Side-chain choices for a minibinder against Daphnia NATD1

A glycine-rich loop gives a binder few side chains to grip, so much of the recognition must come from hydrogen bonds to backbone and close packing against a shallow surface. That was the problem at this site on the Daphnia protein NATD1, where such a loop runs into a helix, with a second helix alongside.

Target sequence: MNCSSHREFVMEELEVHHDHENSKFCIKLDDENEAVLVYEKKQGMIDMYHTEVPMGYTGRGIAGLLAKAAFDHAVEKEMKMKLSCTYLHNYLHNSLKDDTKEKYLKFVIQ

Starting binder, 74 residues: GLSKEEQLELDMKNSLRAFLKEKGLSLNNSFEEIYEKAKKSDEFMEYGPMFPSEEALKEKLREVKEKLKKEQNQ

Computed backbone of the complex, before any changes:
């Protein structure tokens, strides 16, 4: 009777982990897969340069959870952020309400 | 198992199906209307860097929509 071929993730069940030692935000998706946002920290600045969601998990908005965590971290720490990753640039400009977008834009540098 | 291209297409089919449900759209809506709304979504944003151009991504999404429409009619 069960006709479903797979289950969809509920985004509220996913936990973003900030791995300070390896300069990344990550979400464990299963035993072998994680989604990541990788950065490099410099004096008062964080360069977010790589975002990746594994095949099989793309197209569900998982990268947005990483982006929010990373942007909130930069704002909380009053750090300038460089969006070297194309996805993050597009997320900021196209996915956010105006007041949230402007909050983050105060910290964005080239 | 599936090739990278086959897995991507499966992911895109699932994403489009979920997106349409969320927005109250269906496969009977025009591709142009669907695309204009999808290109701003978190789900669609993940695909941008995976294609050499917006045109390539748009054409792939059109293909995916047509494949889903054929599957719906069976």
């Amino acid at each position: 009777m069960n006709c479903s071929s797979h289950r969809e993730f509920v985004m509220e069940e996913l936990e973003v982990h900030h791995d300070h030692e390896n300069s990344k935000f990550c979400i464990k998706l299963d035993d072998e897969n994680e989604a990541v946002l990788v950065y490099e920290k410099k004096q008062g600045m964080i360069d977010m340069y790589h975002t990746e969601v594994p095949m099989g998990y793309t197209g569900r908005g998982i990268a947005g959870l990483l982006a929010k965590a990373a942007f909130d971290h930069a704002v909380e720490k009053e750090m300038k952020m460089k969006l070297s990753c194309t996805y993050l640039h597009n997320y900021l400009h196209n996915s956010l309400k105006d007041d949230t977008k402007e909050k983050y834009l105060k910290f964005v540098i080239q | 198992g599936l090739s990278k291209e086959e897995q991507l297409e499966l992911d895109m089919k699932n994403s489009l199906r979920a997106f349409l449900k969320e927005k109250g759209l269906s496969l009977n809506n025009s591709f142009e209307e669907i695309y204009e709304k999808a290109k701003k979504s978190d789900e669609f944003m993940e695909y941008g860097p995976m294609f050499p151009s917006e045109e390539a991504l748009k054409e792939k999404l059109r293909e995916v929509k047509e494949k889903l429409k054929k599957e719906q009619n069976q």

All structures and outcomes here were computed rather than measured, with binding predicted from a model's score for the interface.

In the starting model, the binder's first helix lay along target Met55 to Gly59. Its third helix reached both that loop and the target helix bearing Tyr87, Asn90 and Asn94. Each mutant was made from, and compared with, the current lead, initially the starting design.

1. Ala18→Phe with Glu43→Asp was inferior by the score. Binder Ala18, in the first helix, had no steady target contact, while Glu43, in the third, rested against target Gly59 and Arg60. The mutant could not be placed reliably. A shorter acid may have fallen short of the loop, but the effects of the two swaps could not be separated.

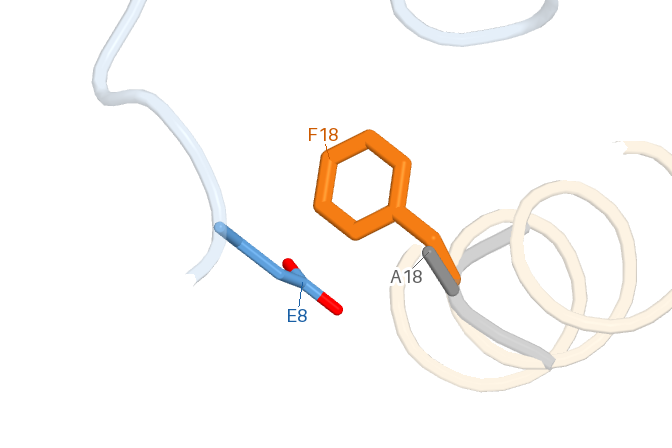
Ala18→Phe overlaid on the earlier pose near target Glu8, with the old side chain gray, the new one orange and the target blue. Throughout, dashed lines are the polar contacts of just the one model drawn; only those that persist from model to model count as bonds in the text.

2. Met50→Tyr was superior and became the current lead. In the binder's third helix, methionine had only grazed target Met55. Tyrosine packed against it and hydrogen-bonded to the backbone of target Val53, suggesting that a ring with a polar tip suited this mix of greasy side chain and exposed backbone. Elsewhere, binder Lys4, Asp42 and Met45 gained contacts, while hydrogen bonds to the target Thr58 side chain were lost.

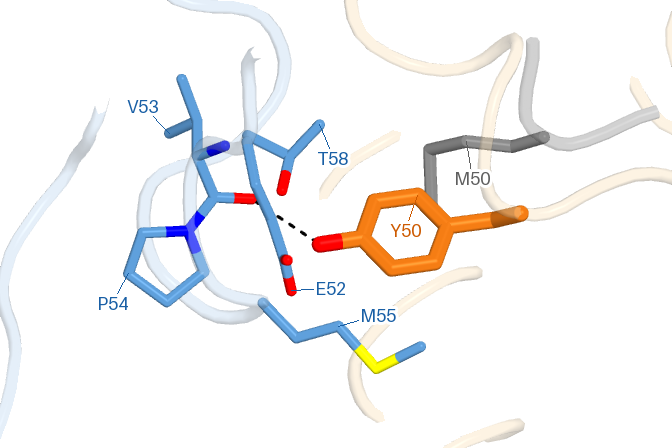
Met50→Tyr beside target Glu52, Val53, Pro54, Met55 and Thr58.

3. Leu8→Val came out far inferior. From the binder's first helix, leucine had leaned on target Met55, and with valine the model found no dependable arrangement. Valine is also hydrophobic but a carbon shorter, so it probably lacked the reach.

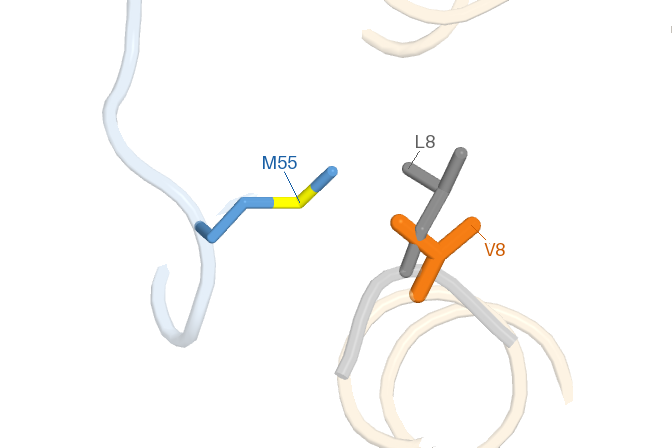
Leu8→Val next to target Met55.

4. Leu8→Phe was also far inferior by the score. The leucine contact with target Met55 again gave way to an uncertain complex. Taken with valine, this suggested that size and shape mattered as well as hydrophobicity, a rigid ring perhaps being too bulky here.

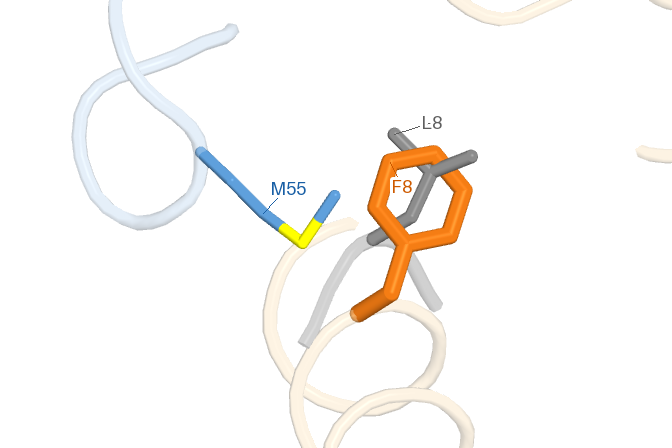
Leu8→Phe next to target Met55.

5. Glu43→Asn with Glu46→Ile gave a far inferior mutant, with no trustworthy placement. Binder Glu46, in the third helix, had hydrogen-bonded to the backbone of target Gly59, Gly61, Ile62 and Ala63. Free amide groups at the start of a helix make a natural nest for a carboxylate, and isoleucine cannot satisfy them. That loss was a plausible cause, though Glu43 changed too.

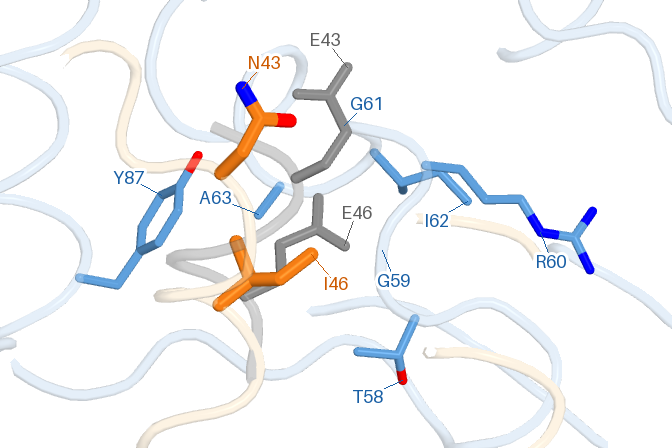
Glu43→Asn and Glu46→Ile overlaid on the earlier pose, with target Thr58 to Ala63 and Tyr87.

6. Glu43→Ser with Tyr47→Ser proved far inferior. Binder Tyr47, also in the third helix, had covered target Thr58 and Gly59 and hydrogen-bonded to the Thr58 backbone. Two serines presumably left too little surface against the loop, although the predicted complex was too uncertain to show this.

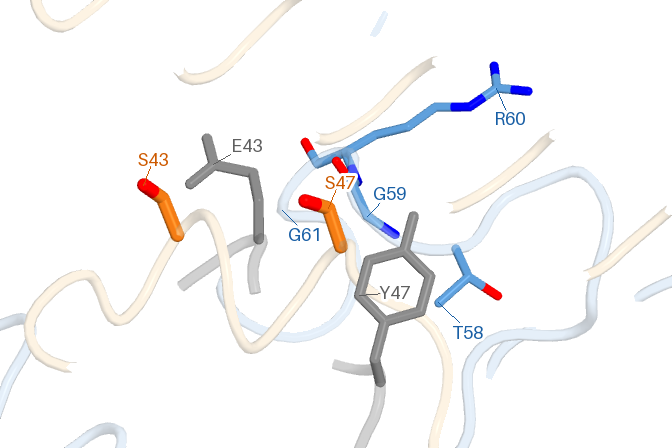
Glu43→Ser and Tyr47→Ser overlaid on the earlier pose, with target Thr58 to Gly61.

7. Tyr47→Leu was inferior by the score. Leucine still touched target Thr58 but gave up Gly59 and the backbone hydrogen bond. Binder Ser15 also lost its hold on Gly59, and binder Glu43 its contact with target Arg60. A flat ring probably lies against glycine backbone better than a branched side chain does.

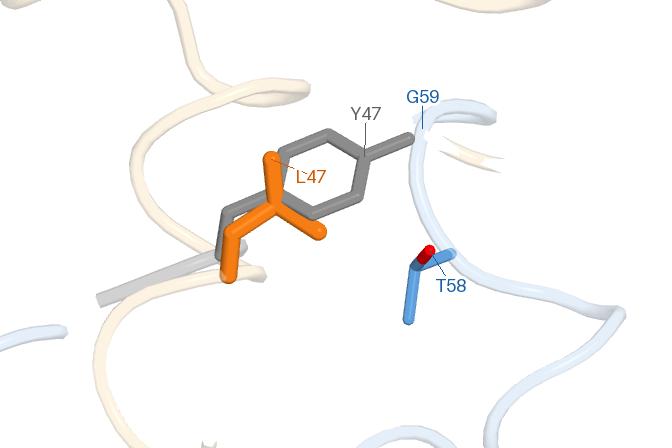
Tyr47→Leu beside target Thr58 and Gly59.

8. Gln7→Asn ranked far inferior. Glutamine in the binder's first helix had rested on target Met55 and Gly56, whereas the mutant had no reliable docking. Asparagine keeps the amide but drops a methylene, which pointed to reach or to its poorer fit in a helix.

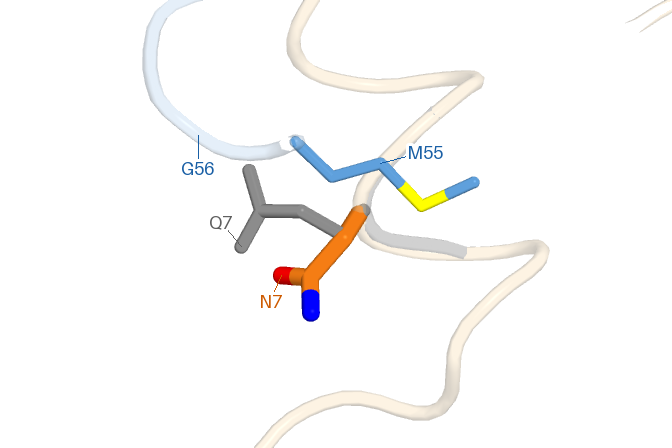
Gln7→Asn overlaid on the earlier pose, with target Met55 and Gly56.

9. With Met45→Val, the design was far inferior. This methionine in the binder's third helix had spread across target Tyr87, Asn90, Tyr91 and Asn94. No convincing complex emerged with valine, whose short, branched side chain probably could not span that helical face.

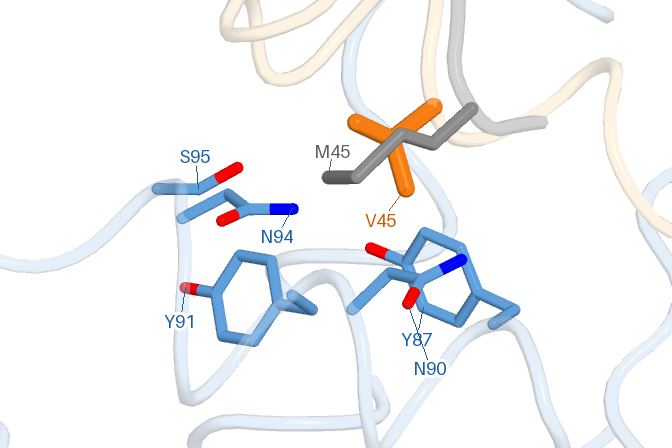
Met45→Val facing target Tyr87, Asn90, Tyr91, Asn94 and Ser95.

10. Glu43→Asn alone was far inferior by the score and left the binder's position unresolved. Glutamate had lain along target Gly59 and Arg60, where its length and its negative charge near arginine may both have helped. Since this swap did so much harm alone, mutant 5 could not establish the importance of Glu46.

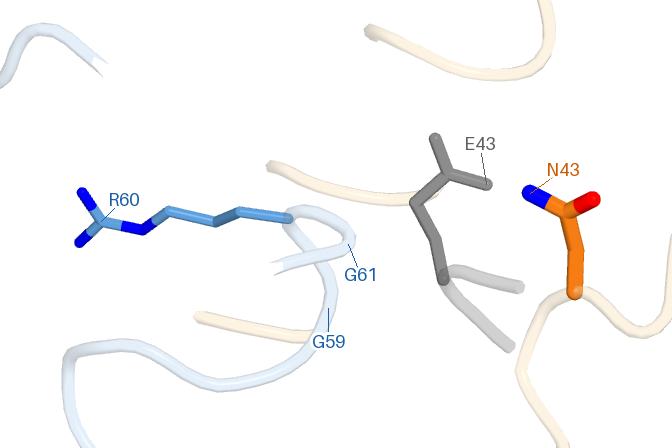
Glu43→Asn overlaid on the earlier pose, with target Gly59, Arg60 and Gly61.

11. Tyr47→Thr turned out far inferior. Without the ring over target Thr58 and Gly59, the model could not settle on a complex. Threonine fared worse than leucine despite having a hydroxyl, suggesting that packing surface was what this binder position needed.

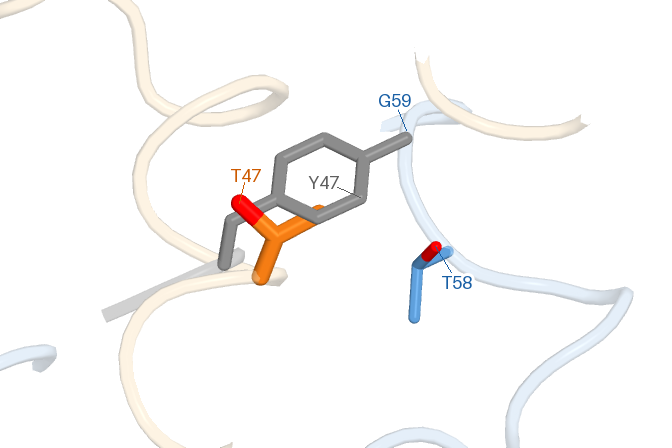
Tyr47→Thr beside target Thr58 and Gly59.

12. Glu43→Thr was likewise far inferior, and no dependable contacts replaced those with target Gly59 and Arg60. Like asparagine, threonine is short, neutral and less comfortable in a helix than glutamate, so any of these properties could have been responsible.

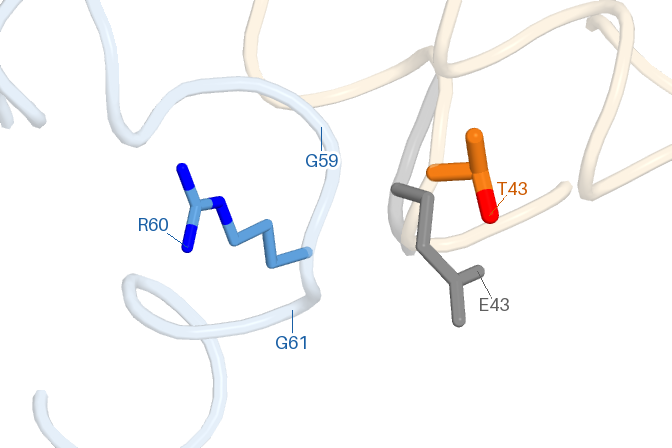
Glu43→Thr beside target Gly59, Arg60 and Gly61.

13. Tyr50→Leu was inferior to the current lead. Leucine merely brushed target Thr58, losing the Met55 packing and the Val53 backbone bond, while binder Asp42 shifted its hydrogen bond from target Tyr87 to Ser95. Neither methionine nor leucine matched tyrosine, consistent with a role for its ring, its hydroxyl or both.

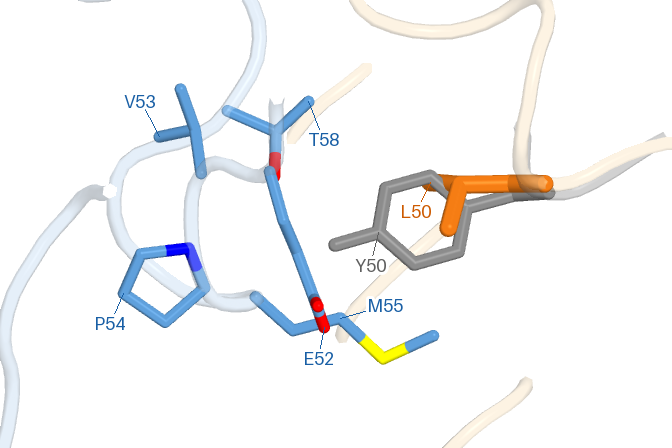
Tyr50→Leu with target Glu52 to Met55 and Thr58.

14. Met45→Ile with Pro49→Leu was inferior by the score. Isoleucine kept target Tyr87, Asn90 and Asn94 but lost Tyr91. A turn along the binder helix, leucine packed against target Thr51 and Tyr87, where proline had only skimmed Thr51. Binder Asp11 and Ser15 lost loop contacts, so the new packing may have come at the first helix's expense.

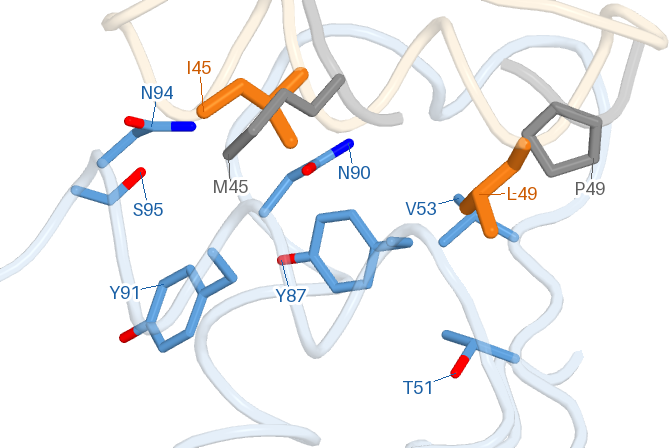
Met45→Ile and Pro49→Leu with target Thr51, Tyr87, Asn90, Tyr91 and Asn94.

15. Leu8→Arg with Asp11→Gly was far inferior and yielded no credible complex. Arginine put a charge where leucine had met target Met55. Glycine removed the side chain that bonded to the target Gly56 backbone and may have loosened the binder's first helix. Either swap could have been to blame.

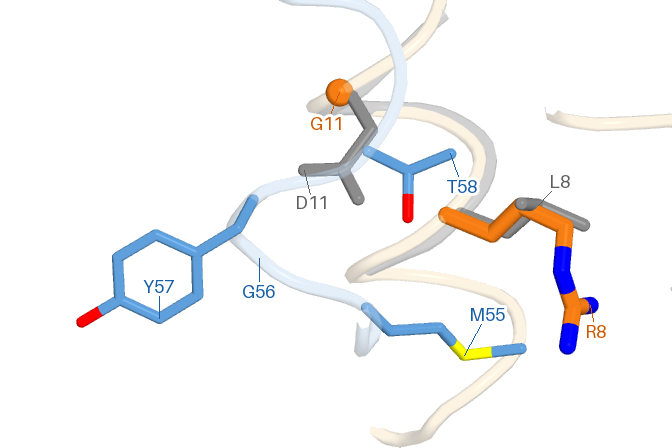
Leu8→Arg and Asp11→Gly overlaid on the earlier pose, with target Met55 to Thr58.

16. Ser15→Phe was superior by the score and joined Tyr50 in the current lead. This first-helix position lost its hydrogen bond to the target Gly59 backbone but still packed there, plausibly with a broader face. New hydrogen bonds linked binder Asp11 to target Thr58, the binder Lys39 backbone to target Asn90, and binder Tyr50 to target Glu52, although binder Met45 left target Tyr91. The gain may partly have reflected this wider adjustment.

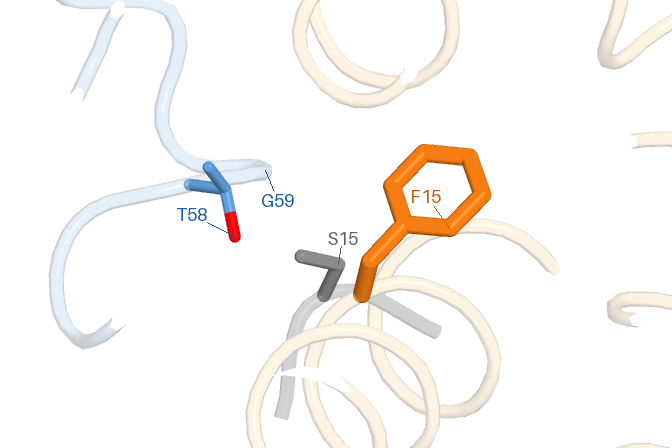
Ser15→Phe beside target Thr58 and Gly59.

17. Tyr47→Phe with Lys65→Tyr was far superior, and both swaps were carried forward. Phenylalanine still covered target Thr58 and Gly59, without the backbone hydrogen bond. Position 65, in the binder's fourth helix, had no steady target contact before or after. Binder Glu46 gained packing against target Tyr87, while binder Gln7 and Asp11 lost loop contacts. These changes did not explain so large a gain, and neither swap was tested alone.

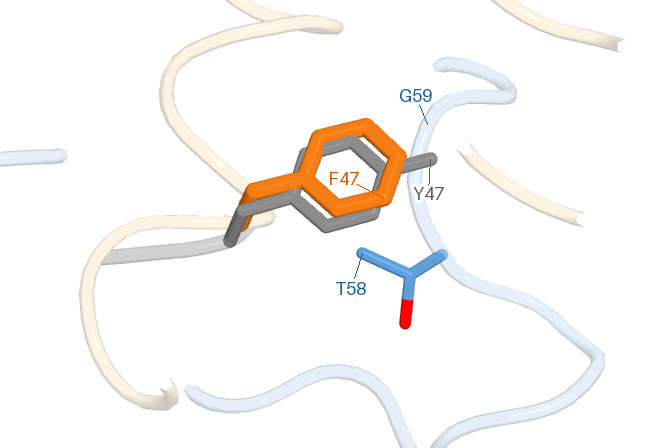
Tyr47→Phe beside target Thr58 and Gly59.

18. Leu8→Ile was about level by the score, so the current lead kept leucine. Isoleucine held on to target Met55 and added Thr58, and binder Gln7 regained the loop, but binder Tyr50 lost target Glu52. An aliphatic side chain of leucine's size seemed acceptable here.

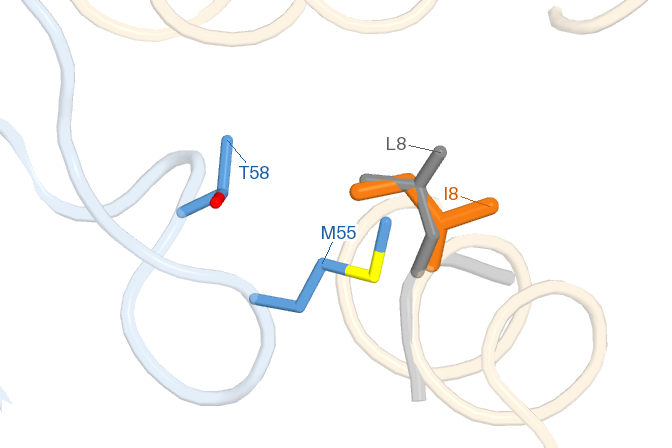
Leu8→Ile beside target Met55 and Thr58.

The best design overall was mutant 17, carrying Ser15→Phe, Tyr47→Phe, Met50→Tyr and Lys65→Tyr. It was far superior to the start by the score, and its interface was predicted with confidence.

Final sequence: GLSKEEQLELDMKNFLRAFLKEKGLSLNNSFEEIYEKAKKSDEFMEFGPYFPSEEALKEKLREVYEKLKKEQNQ

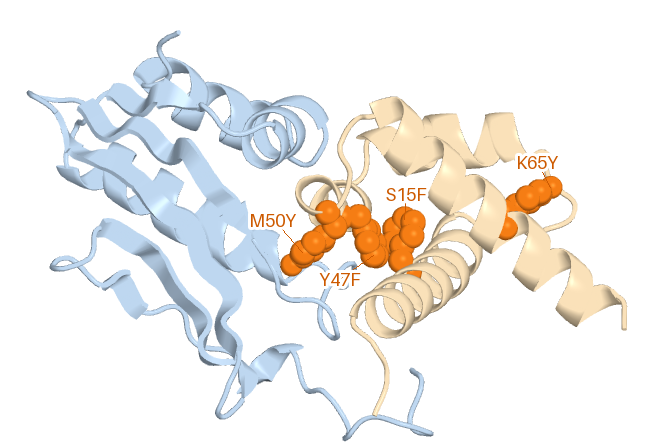
The final complex, with the target pale blue, the binder pale orange and side chains that differ from the start as orange spheres.

For this target, the predictions favored aromatic rings along the loop: binder Tyr50 against target Glu52, Val53 and Met55, and Phe47 over target Thr58 and Gly59. They also preferred phenylalanine to serine at binder position 15, though its Gly59 contact was not evident in the final model. Binder position 8 did best with leucine or isoleucine against target Met55, and position 45 with a long, flexible methionine against the target's Tyr87 helix.

Binder acids supplied much of the remaining modelled interface: Glu46 in the backbone nest from target Gly59 to Ala63, Glu43 beside target Arg60, Asp11 at target Gly56 and Thr58, and Asp42 at target Tyr87. Of these, only Glu43 was swapped on its own. The predictions argued against shortening binder Gln7, Glu43 or Met45, placing valine or phenylalanine at position 8, and removing the rings at 47 and 50.